# Shaping an antibody Fv against 8-oxo-dGTP diphosphatase

The target, 8-oxo-dGTP diphosphatase from Pseudomonadota: MTLKLVVACILKDTQGRVLITQRPAGKFMEGFWEFPGGKIESGETPEKALMREIKEELGITLQEKDLIPYSFISYRYEEFHALIPVYFTTTWEGEVQGLELQQFCWITLDEISQFPMLPANQILVTRLIQDESFFLKN

The starting Fv (chains numbered sequentially; H: marks heavy-chain residues, L: light-chain residues, and target residues have no prefix): VH: EVQLVESGGGLVQPGRSLRLSCAASGFTFSKSIMHWVRQVPGKGLEWVSGINPTGSKKGYVKSVKGRFTISRDNAKNSLYLQMNSLRAEDTALYYCVKLFITGSGKIGFDSWGQGTLVTVSS VL: DIQMTQSPSTLSASVGDRVTITCRASQSVYQFLAWYQQKPGKAPKFLIYKVSNLYRGTPSRFSGSGDGTEFSLTISSLQPDDFATYYCLEVYRLPWTFGQGTKVEIK

Predicted complex (target, then binder):
Amino acid sequence: MTLKLVVACILKDTQGRVLITQRPAGKFMEGFWEFPGGKIESGETPEKALMREIKEELGITLQEKDLIPYSFISYRYEEFHALIPVYFTTTWEGEVQGLELQQFCWITLDEISQFPMLPANQILVTRLIQDESFFLKN
Amino acid sequence: EVQLVESGGGLVQPGRSLRLSCAASGFTFSKSIMHWVRQVPGKGLEWVSGINPTGSKKGYVKSVKGRFTISRDNAKNSLYLQMNSLRAEDTALYYCVKLFITGSGKIGFDSWGQGTLVTVSS
Amino acid sequence: DIQMTQSPSTLSASVGDRVTITCRASQSVYQFLAWYQQKPGKAPKFLIYKVSNLYRGTPSRFSGSGDGTEFSLTISSLQPDDFATYYCLEVYRLPWTFGQGTKVEIK
Repeated sequence: MTLKLVVACILKDTQGRVLITQRPAGKFMEGFWEFPGGKIESGETPEKALMREIKEELGITLQEKDLIPYSFISYRYEEFHALIPVYFTTTWEGEVQGLELQQFCWITLDEISQFPMLPANQILVTRLIQDESFFLKN
Repeated sequence: EVQLVESGGGLVQPGRSLRLSCAASGFTFSKSIMHWVRQVPGKGLEWVSGINPTGSKKGYVKSVKGRFTISRDNAKNSLYLQMNSLRAEDTALYYCVKLFITGSGKIGFDSWGQGTLVTVSS
Repeated sequence: DIQMTQSPSTLSASVGDRVTITCRASQSVYQFLAWYQQKPGKAPKFLIYKVSNLYRGTPSRFSGSGDGTEFSLTISSLQPDDFATYYCLEVYRLPWTFGQGTKVEIK
């Protein structure tokens, strides 16, 4: 079965909110929400893929040194299996902009359950809530 | 103060073209998502098209896709709508609108021009 | 596409009345719902975002409620300035769709 390599980032602002983005029309599970990121291209490291995707989507610049490896999600969808290295950061250059006509929201972890998150991202939400000391300290 | 001023409307025959312009001031145009919304006289409102700040992503309502093209010139603080193959059902008042978005569901069209009328009639 | 249905289409009321306009979505739009006011010959005016939050300059007699598929706009004590047409707008997913409008007119 097809294996898909996807990188994702937890962006935490100074108010303790995380950023989620809506999947665009015409994509797998359109209208569902996810942590920002994208596919890792051939010859690309996960960190470089994340930096590229976040710049394109949100207009901010991440630096590799500010990316904290946080989690790894292995999730089976009906037609493919997703492998998702997940990074955490509180540091970036620029202000977040919605650069691709899709919605984005800064939300607290309490609010995130109100959104239809991709199944793999639900696993990540659960880990963040259970990992309160890490989330609050960083 | 945000100001949006549309121009380029008029009376045209079906199958012809028009180009609408919107001059923007009072905000950072190059960082704003911009839209066109139209209103048939005496009827409701319809979203027509939207464009991201760089112009790299564009959206259209199904009825105009392939016929209309949205564009922007950030150096001139201007938004455009090229309308080709016009039909009678395209007759409407066309508004240039600015998107208000701050995240967390705070979103809507907060600034509207006064509109420019397009009449498509034989 | 998401369809937005407003009711009533026209509402007759007197100054001082409490009026309520409803808006229904064909599928959940969660809290991504805005309200607009339009007077003849004028562009729509932004009233409410995120269901219940008053946009800057909106009088406190306006309020919104709802979530998911069912939404309401209430004017607690109708003023002469409030006779207008009101539109809901879902801002959940493109193409964004307006309700067909509710005209509030003097009885």

Every structure and outcome here is a computed prediction, and none has been measured in a laboratory.

## CDR-H2 and the light-chain loops

Q: Step 1 combines H:P53Y in CDR-H2 with L:Y92I in CDR-L3. How does it compare with the starting design?

A: It is expected to reduce affinity greatly, so the starting Fv remains the working design. There, H:P53 rests against L99, while L:Y92 lies against Q22 and W33, hydrogen-bonds to the G31 backbone and uses its own backbone to bond with Q22. Isoleucine has neither tyrosine's ring nor its hydroxyl, which may matter. The variant cannot be placed reliably on the target, however, and either change could be responsible.

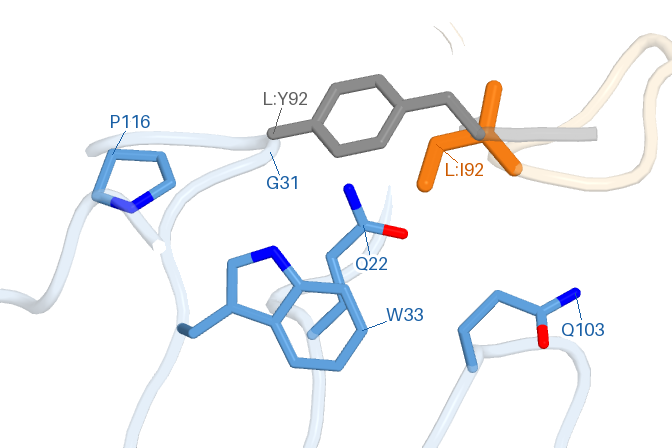
L:Y92I near Q22, G31 and W33, with the old side chain gray, the new one orange and target residues blue. Dashes in these pictures mark polar contacts in a single prediction; a bond that most other predictions lack is treated as absent in the text.

Q: What follows from H:N52Y in CDR-H2 and L:L94I in CDR-L3, the changes in step 2?

A: This pair is also expected to reduce affinity sharply. H:N52 hydrogen-bonds to the L99 backbone and sits against L101, which L:L94 only grazes. A bulky tyrosine probably cannot reproduce the short amide's bond, though the variant's position is too uncertain to show this.

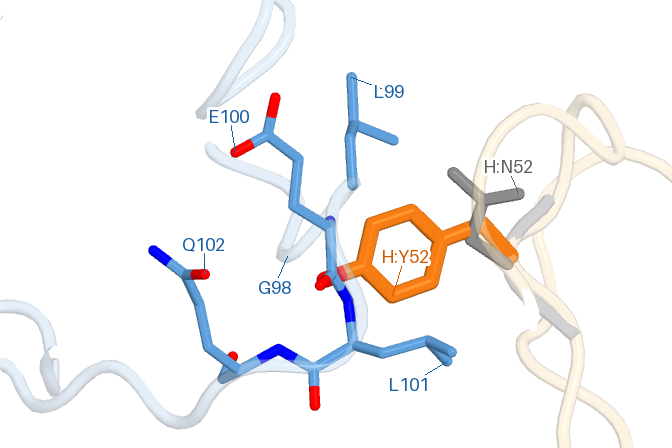
H:N52Y laid onto the earlier design's pose, beside L99, E100 and L101.

Q: Step 3 makes L:Y30R in CDR-L1 together with L:Y92P. What is the effect?

A: A large reduction in affinity is expected. L:Y30 normally leans on P116, a favorable pairing of rings, so the step removes aromatic contacts both there and at W33. Proline also restricts the backbone and could distort CDR-L3. No dependable complex emerges to separate these explanations.

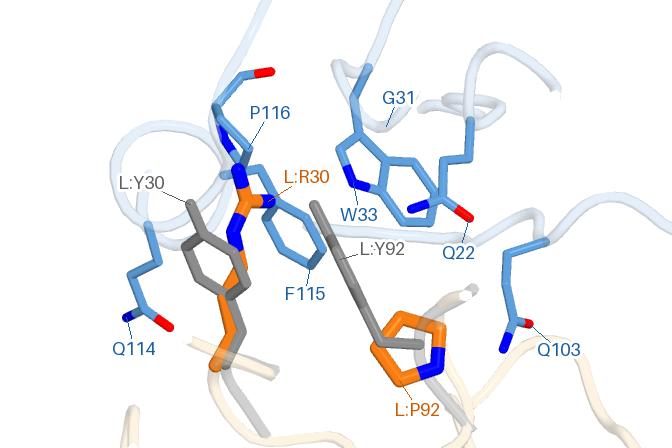
L:Y92P and L:Y30R overlaid on the earlier pose, with Q22, W33 and P116.

Q: In step 4, L:F32N in CDR-L1 accompanies L:L94F. How does the design fare?

A: The changes are expected to reduce affinity substantially. L:F32 nestles among W33, Q103 and F115, a largely aromatic patch that a small, polar asparagine would probably cover poorly. The new ring at L:94 might also crowd L101. Both ideas rest on the old contacts, since the new arrangement is unresolved.

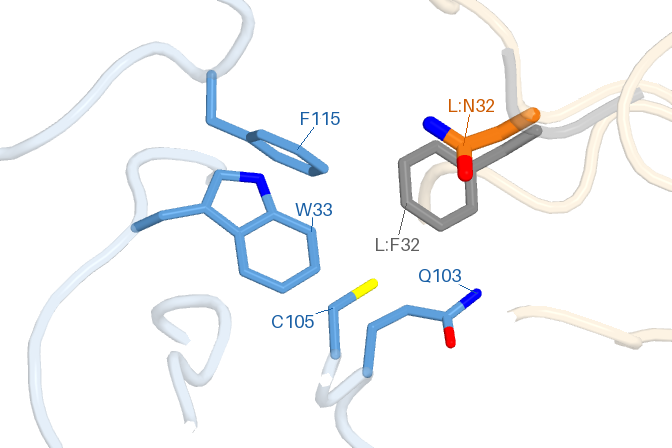
L:F32N superimposed on the earlier pose, among W33, Q103, C105 and F115.

Q: What happens with L:Y30F and L:Y92L in step 5?

A: Affinity is expected to fall, though less steeply than in the preceding steps. Phenylalanine keeps a ring that could meet P116, and leucine offers W33 a nonpolar surface, which may soften the loss. Neither side chain can form hydrogen bonds, and the modelled placement is too doubtful to say which contacts survive.

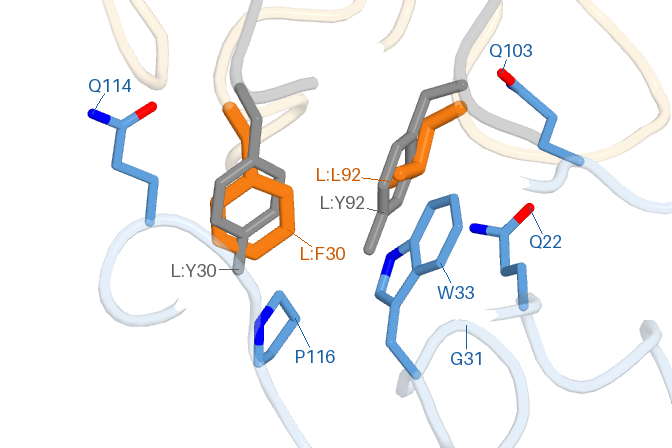
L:Y92L and L:Y30F with Q22, G31, W33 and P116.

## The heavy chain around target L101

Q: Step 6 introduces H:I33F in CDR-H1 and H:G50W in CDR-H2. What do these rings do?

A: Together they are expected to reduce affinity. Both original residues lie at the edge of contact with L101, and H:I33 also brushes G98. Slight contact does not guarantee room for a larger side chain, and these rings may crowd the target or neighboring binder loops. The variant gives no trustworthy structure in which to check.

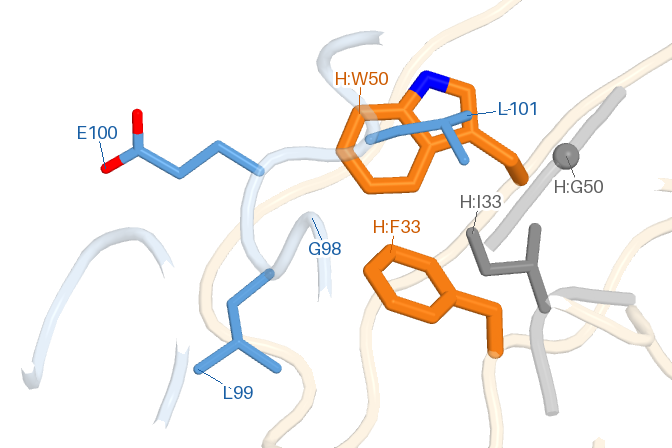
H:I33F and H:G50W beside the target stretch from G98 to L101.

Q: How does step 7, with H:N52G and L:Y92K, turn out?

A: It is expected to reduce affinity markedly. Glycine removes the side chain that meets L99 and L101, while lysine puts a flexible, charged chain where a ring lay against W33. Weakening both patches at once is a plausible cause, although the new contacts cannot be established.

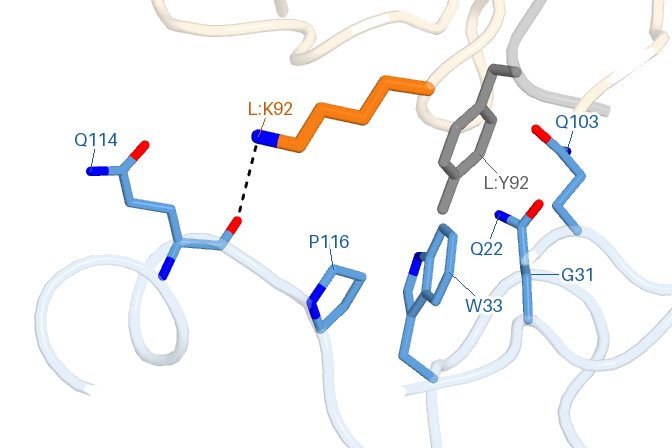
L:Y92K with Q22, G31 and W33.

Q: Step 8 pairs H:G50L with H:N52S. What is the result?

A: Reduced affinity is expected. Serine is polar but shorter than asparagine, so it may fail to reach the L99 backbone. Leucine adds branched bulk where glycine just skims L101. With no reliable placement for the variant, the loss cannot be assigned to either.

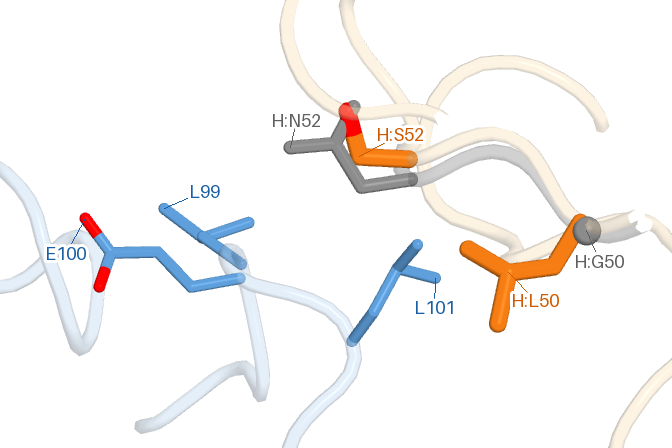
H:N52S and H:G50L laid onto the earlier pose, next to L99, E100 and L101.

## CDR-H3 and the target strand from F104 to W106

Q: In step 9, H:G50L comes with H:G103S in CDR-H3. How does this combination do?

A: It is expected to reduce affinity severely, and the working design is still the starting Fv. H:G103 makes only glancing contact with F104 and C105, as H:G50 does with L101. These sparse contacts do not explain the loss, and the variant's own are uncertain. H:G50L is a suspect because step 8 shares it, but it is never tested alone.

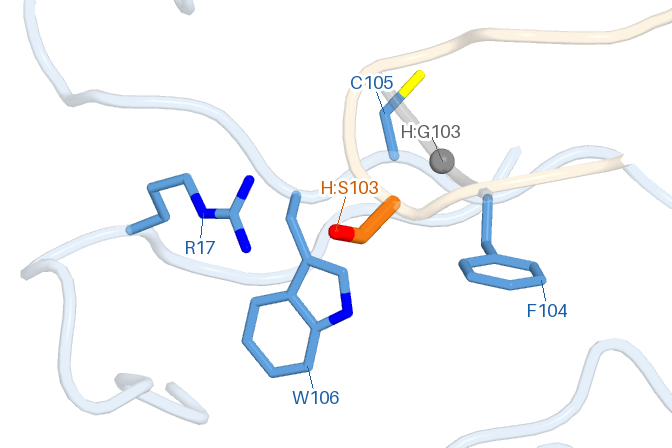
H:G103S overlaid on the earlier pose, near R17, F104, C105 and W106.

Q: What comes of H:K58T in CDR-H2 and H:G103N in step 10?

A: They are expected to enhance affinity greatly, and both enter the working design. Their own contacts explain little. H:T58 grazes L101 as the lysine did, and H:N103 only brushes E95, V96, F104 and W106.

The clearer gains lie elsewhere: H:K57 forms a salt bridge with E100, and H:K106 hydrogen-bonds to the backbones of E100 and Q102. Meanwhile H:N52 eases away from L101, and L:Y92 loses its backbone bond to Q22. One or both changes may reseat the loops so that the existing lysines meet the target more favorably.

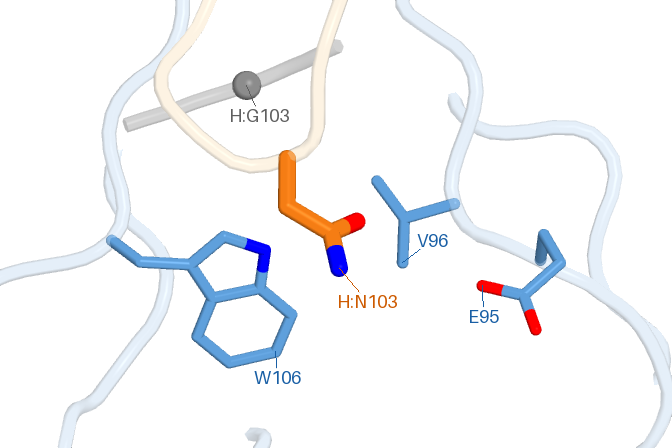
H:G103N near E95, V96 and W106, with the old binder laid onto the new pose.

## The light chain around target W33 and F115

Q: Step 11 brings L:Y30I in CDR-L1 and L:R93L in CDR-L3. How does it compare with the working design?

A: This step is expected to enhance affinity, and both changes are carried forward. L:I30 still lies against Q114 and F115, though it gives up the tyrosine's contact with P116 and its hydrogen bond to the Q114 backbone. L:L93 settles against G31, whereas the arginine met Q22, and L:Y92 regains its backbone bond to Q22. Compact nonpolar side chains may let these loops fit more closely, but the credit belongs to the pair.

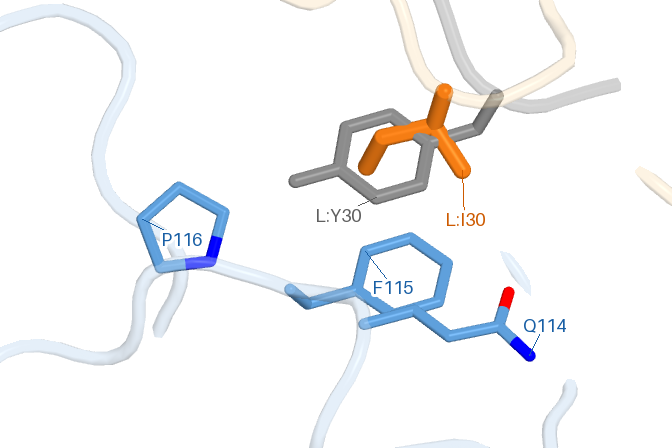
L:Y30I beside Q114, F115 and P116.

Q: What do H:N103L and L:Y92R do in step 12?

A: They are expected to reduce affinity by a wide margin, and neither is kept. H:L103 presses against F104 and W106, which the asparagine only skimmed, and H:N52 adds contact with L99. L:R92 retains the backbone bond to Q22 and bonds to the G31 backbone, but it loses both the tyrosine's packing and its hydrogen bond with W33. That loss is the likelier cause, given the other results at L:92, although a cost from the leucine cannot be excluded.

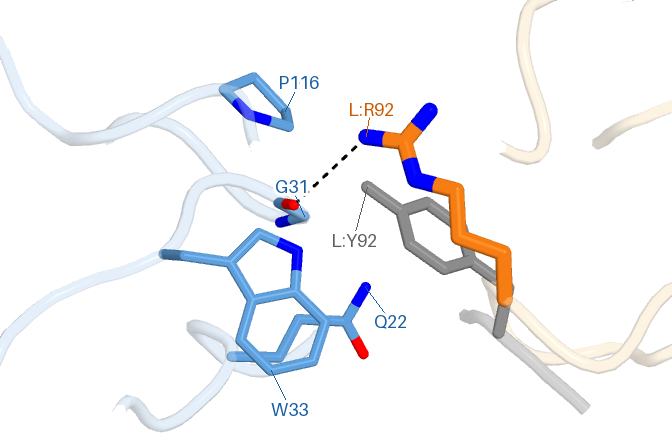
L:Y92R with Q22, G31, W33 and P116.

## The heavy-chain loops along target G98 to W106

Q: Step 13 combines H:G50E with H:I101Q in CDR-H3. What is the outcome?

A: Expected affinity is essentially unchanged, and the working design stays as it is. H:E50 makes fuller contact with L101 than glycine did, while H:Q101 trades isoleucine's contact with F104 for a hydrogen bond to the G98 backbone.

Elsewhere, H:K57 meets L101, L:L93 meets A25 and the H:N103 backbone bonds to W106. In exchange, E100 loses its salt bridge with H:K57 and its backbone bond with H:K106, and L:L94 draws back from L101. The gains and losses appear to cancel. At least in this setting, H:50 can accommodate more than glycine.

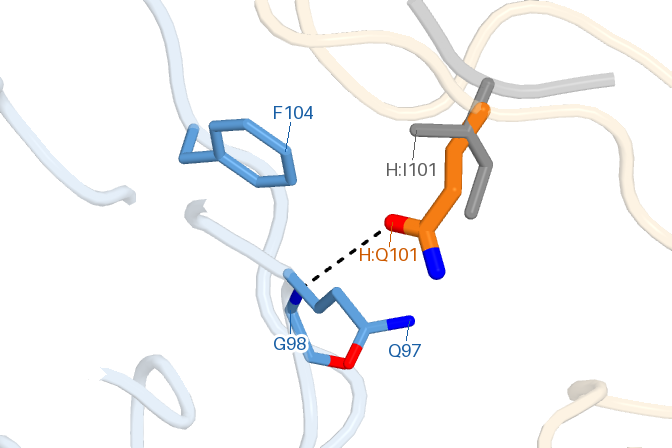
H:I101Q near Q97, G98 and F104.

Q: How does the design respond to H:K57L in CDR-H2 and H:K106P in CDR-H3, made in step 14?

A: The pair is expected to reduce affinity and is set aside. H:L57 touches E100 and L101 but cannot form the salt bridge. H:P106 keeps the backbone bond to Q103 and contact with Q103 and F104, yet loses the lysine's bonds to the E100 and Q102 backbones and its packing against L101 and Q102. Lysine's long chain and charged tip suit a loop offering backbone carbonyls, so their removal plausibly outweighs a new bond from the H:N103 backbone to W106.

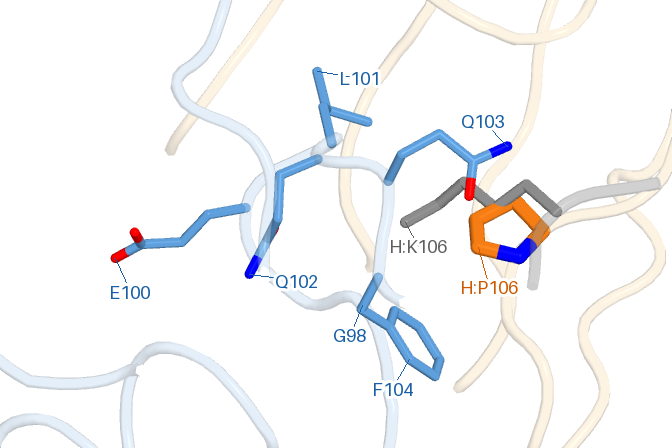
H:K106P with G98 and the target stretch from E100 to F104.

Q: Step 15 makes H:S104G and H:I107N, both in CDR-H3. What follows?

A: These changes are expected to enhance affinity, and both join the working design. H:G104 brushes F104 and C105 just as the serine did, and neither residue at H:107 holds a lasting contact with the target.

The benefit therefore seems indirect, perhaps through a change in loop shape. H:N103 now lies against W106 and forms a backbone-to-backbone hydrogen bond with it, while L:Y92 bonds to the G31 backbone. The H:K57 salt bridge with E100 disappears, suggesting that it is dispensable.

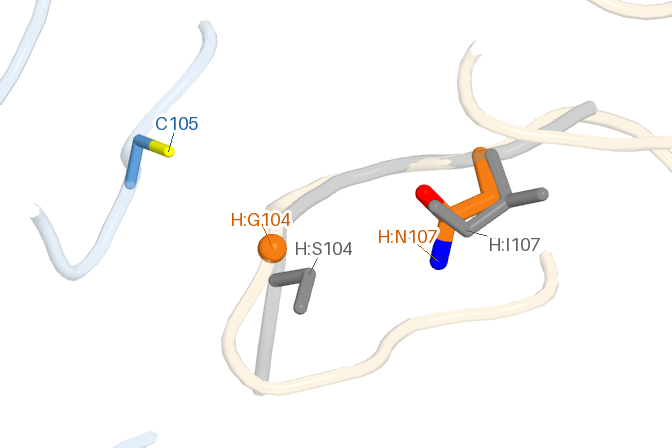
H:S104G and H:I107N with target C105.

## The interface as a whole

The best design is the one from step 15, which carries H:K58T, H:G103N, H:S104G, H:I107N, L:Y30I and L:R93L. Together these are expected to enhance affinity greatly over the start, and the interface is predicted with confidence.

Its sequence: VH: EVQLVESGGGLVQPGRSLRLSCAASGFTFSKSIMHWVRQVPGKGLEWVSGINPTGSKTGYVKSVKGRFTISRDNAKNSLYLQMNSLRAEDTALYYCVKLFITNGGKNGFDSWGQGTLVTVSS VL: DIQMTQSPSTLSASVGDRVTITCRASQSVIQFLAWYQQKPGKAPKFLIYKVSNLYRGTPSRFSGSGDGTEFSLTISSLQPDDFATYYCLEVYLLPWTFGQGTKVEIK

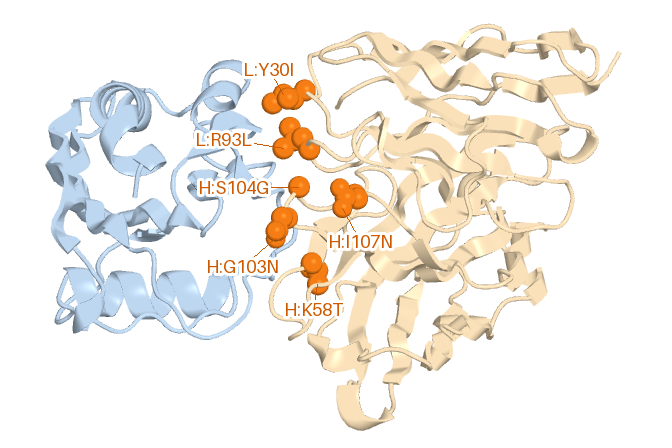
The whole final complex, with the target pale blue, the binder pale orange and side chains that differ from the start as orange spheres.

On the heavy chain, the predictions favor polar groups that reach the target's backbone. A lysine at H:106 bonds to the backbones of E100, L101 and Q102, and an asparagine at H:52 bonds to that of L99. H:N103 pairs its backbone with that of W106, possibly helped by glycine at H:104 and asparagine at H:107. Nonpolar support comes from H:P53 against L99 and H:I101 against F104.

On the light chain, they favor aromatic rings around W33. Phenylalanine at L:32 also meets Q103, C105 and F115, while tyrosine at L:92 combines packing with hydrogen bonds to Q22, G31 and W33. The L:V91 backbone bonds to Q103. Aliphatic side chains suit the surroundings, with L:I30 against Q114 and F115, L:L93 against A25 and G31, and L:L94 against L101.

The predictions disfavor designs that replace L:Y92, L:F32, H:N52 or H:K106, or that put a bulky hydrophobic residue at H:50. Because every step makes a pair of changes, each preference is an inference, best supported where it recurs, as it does for keeping L:Y92 and H:N52.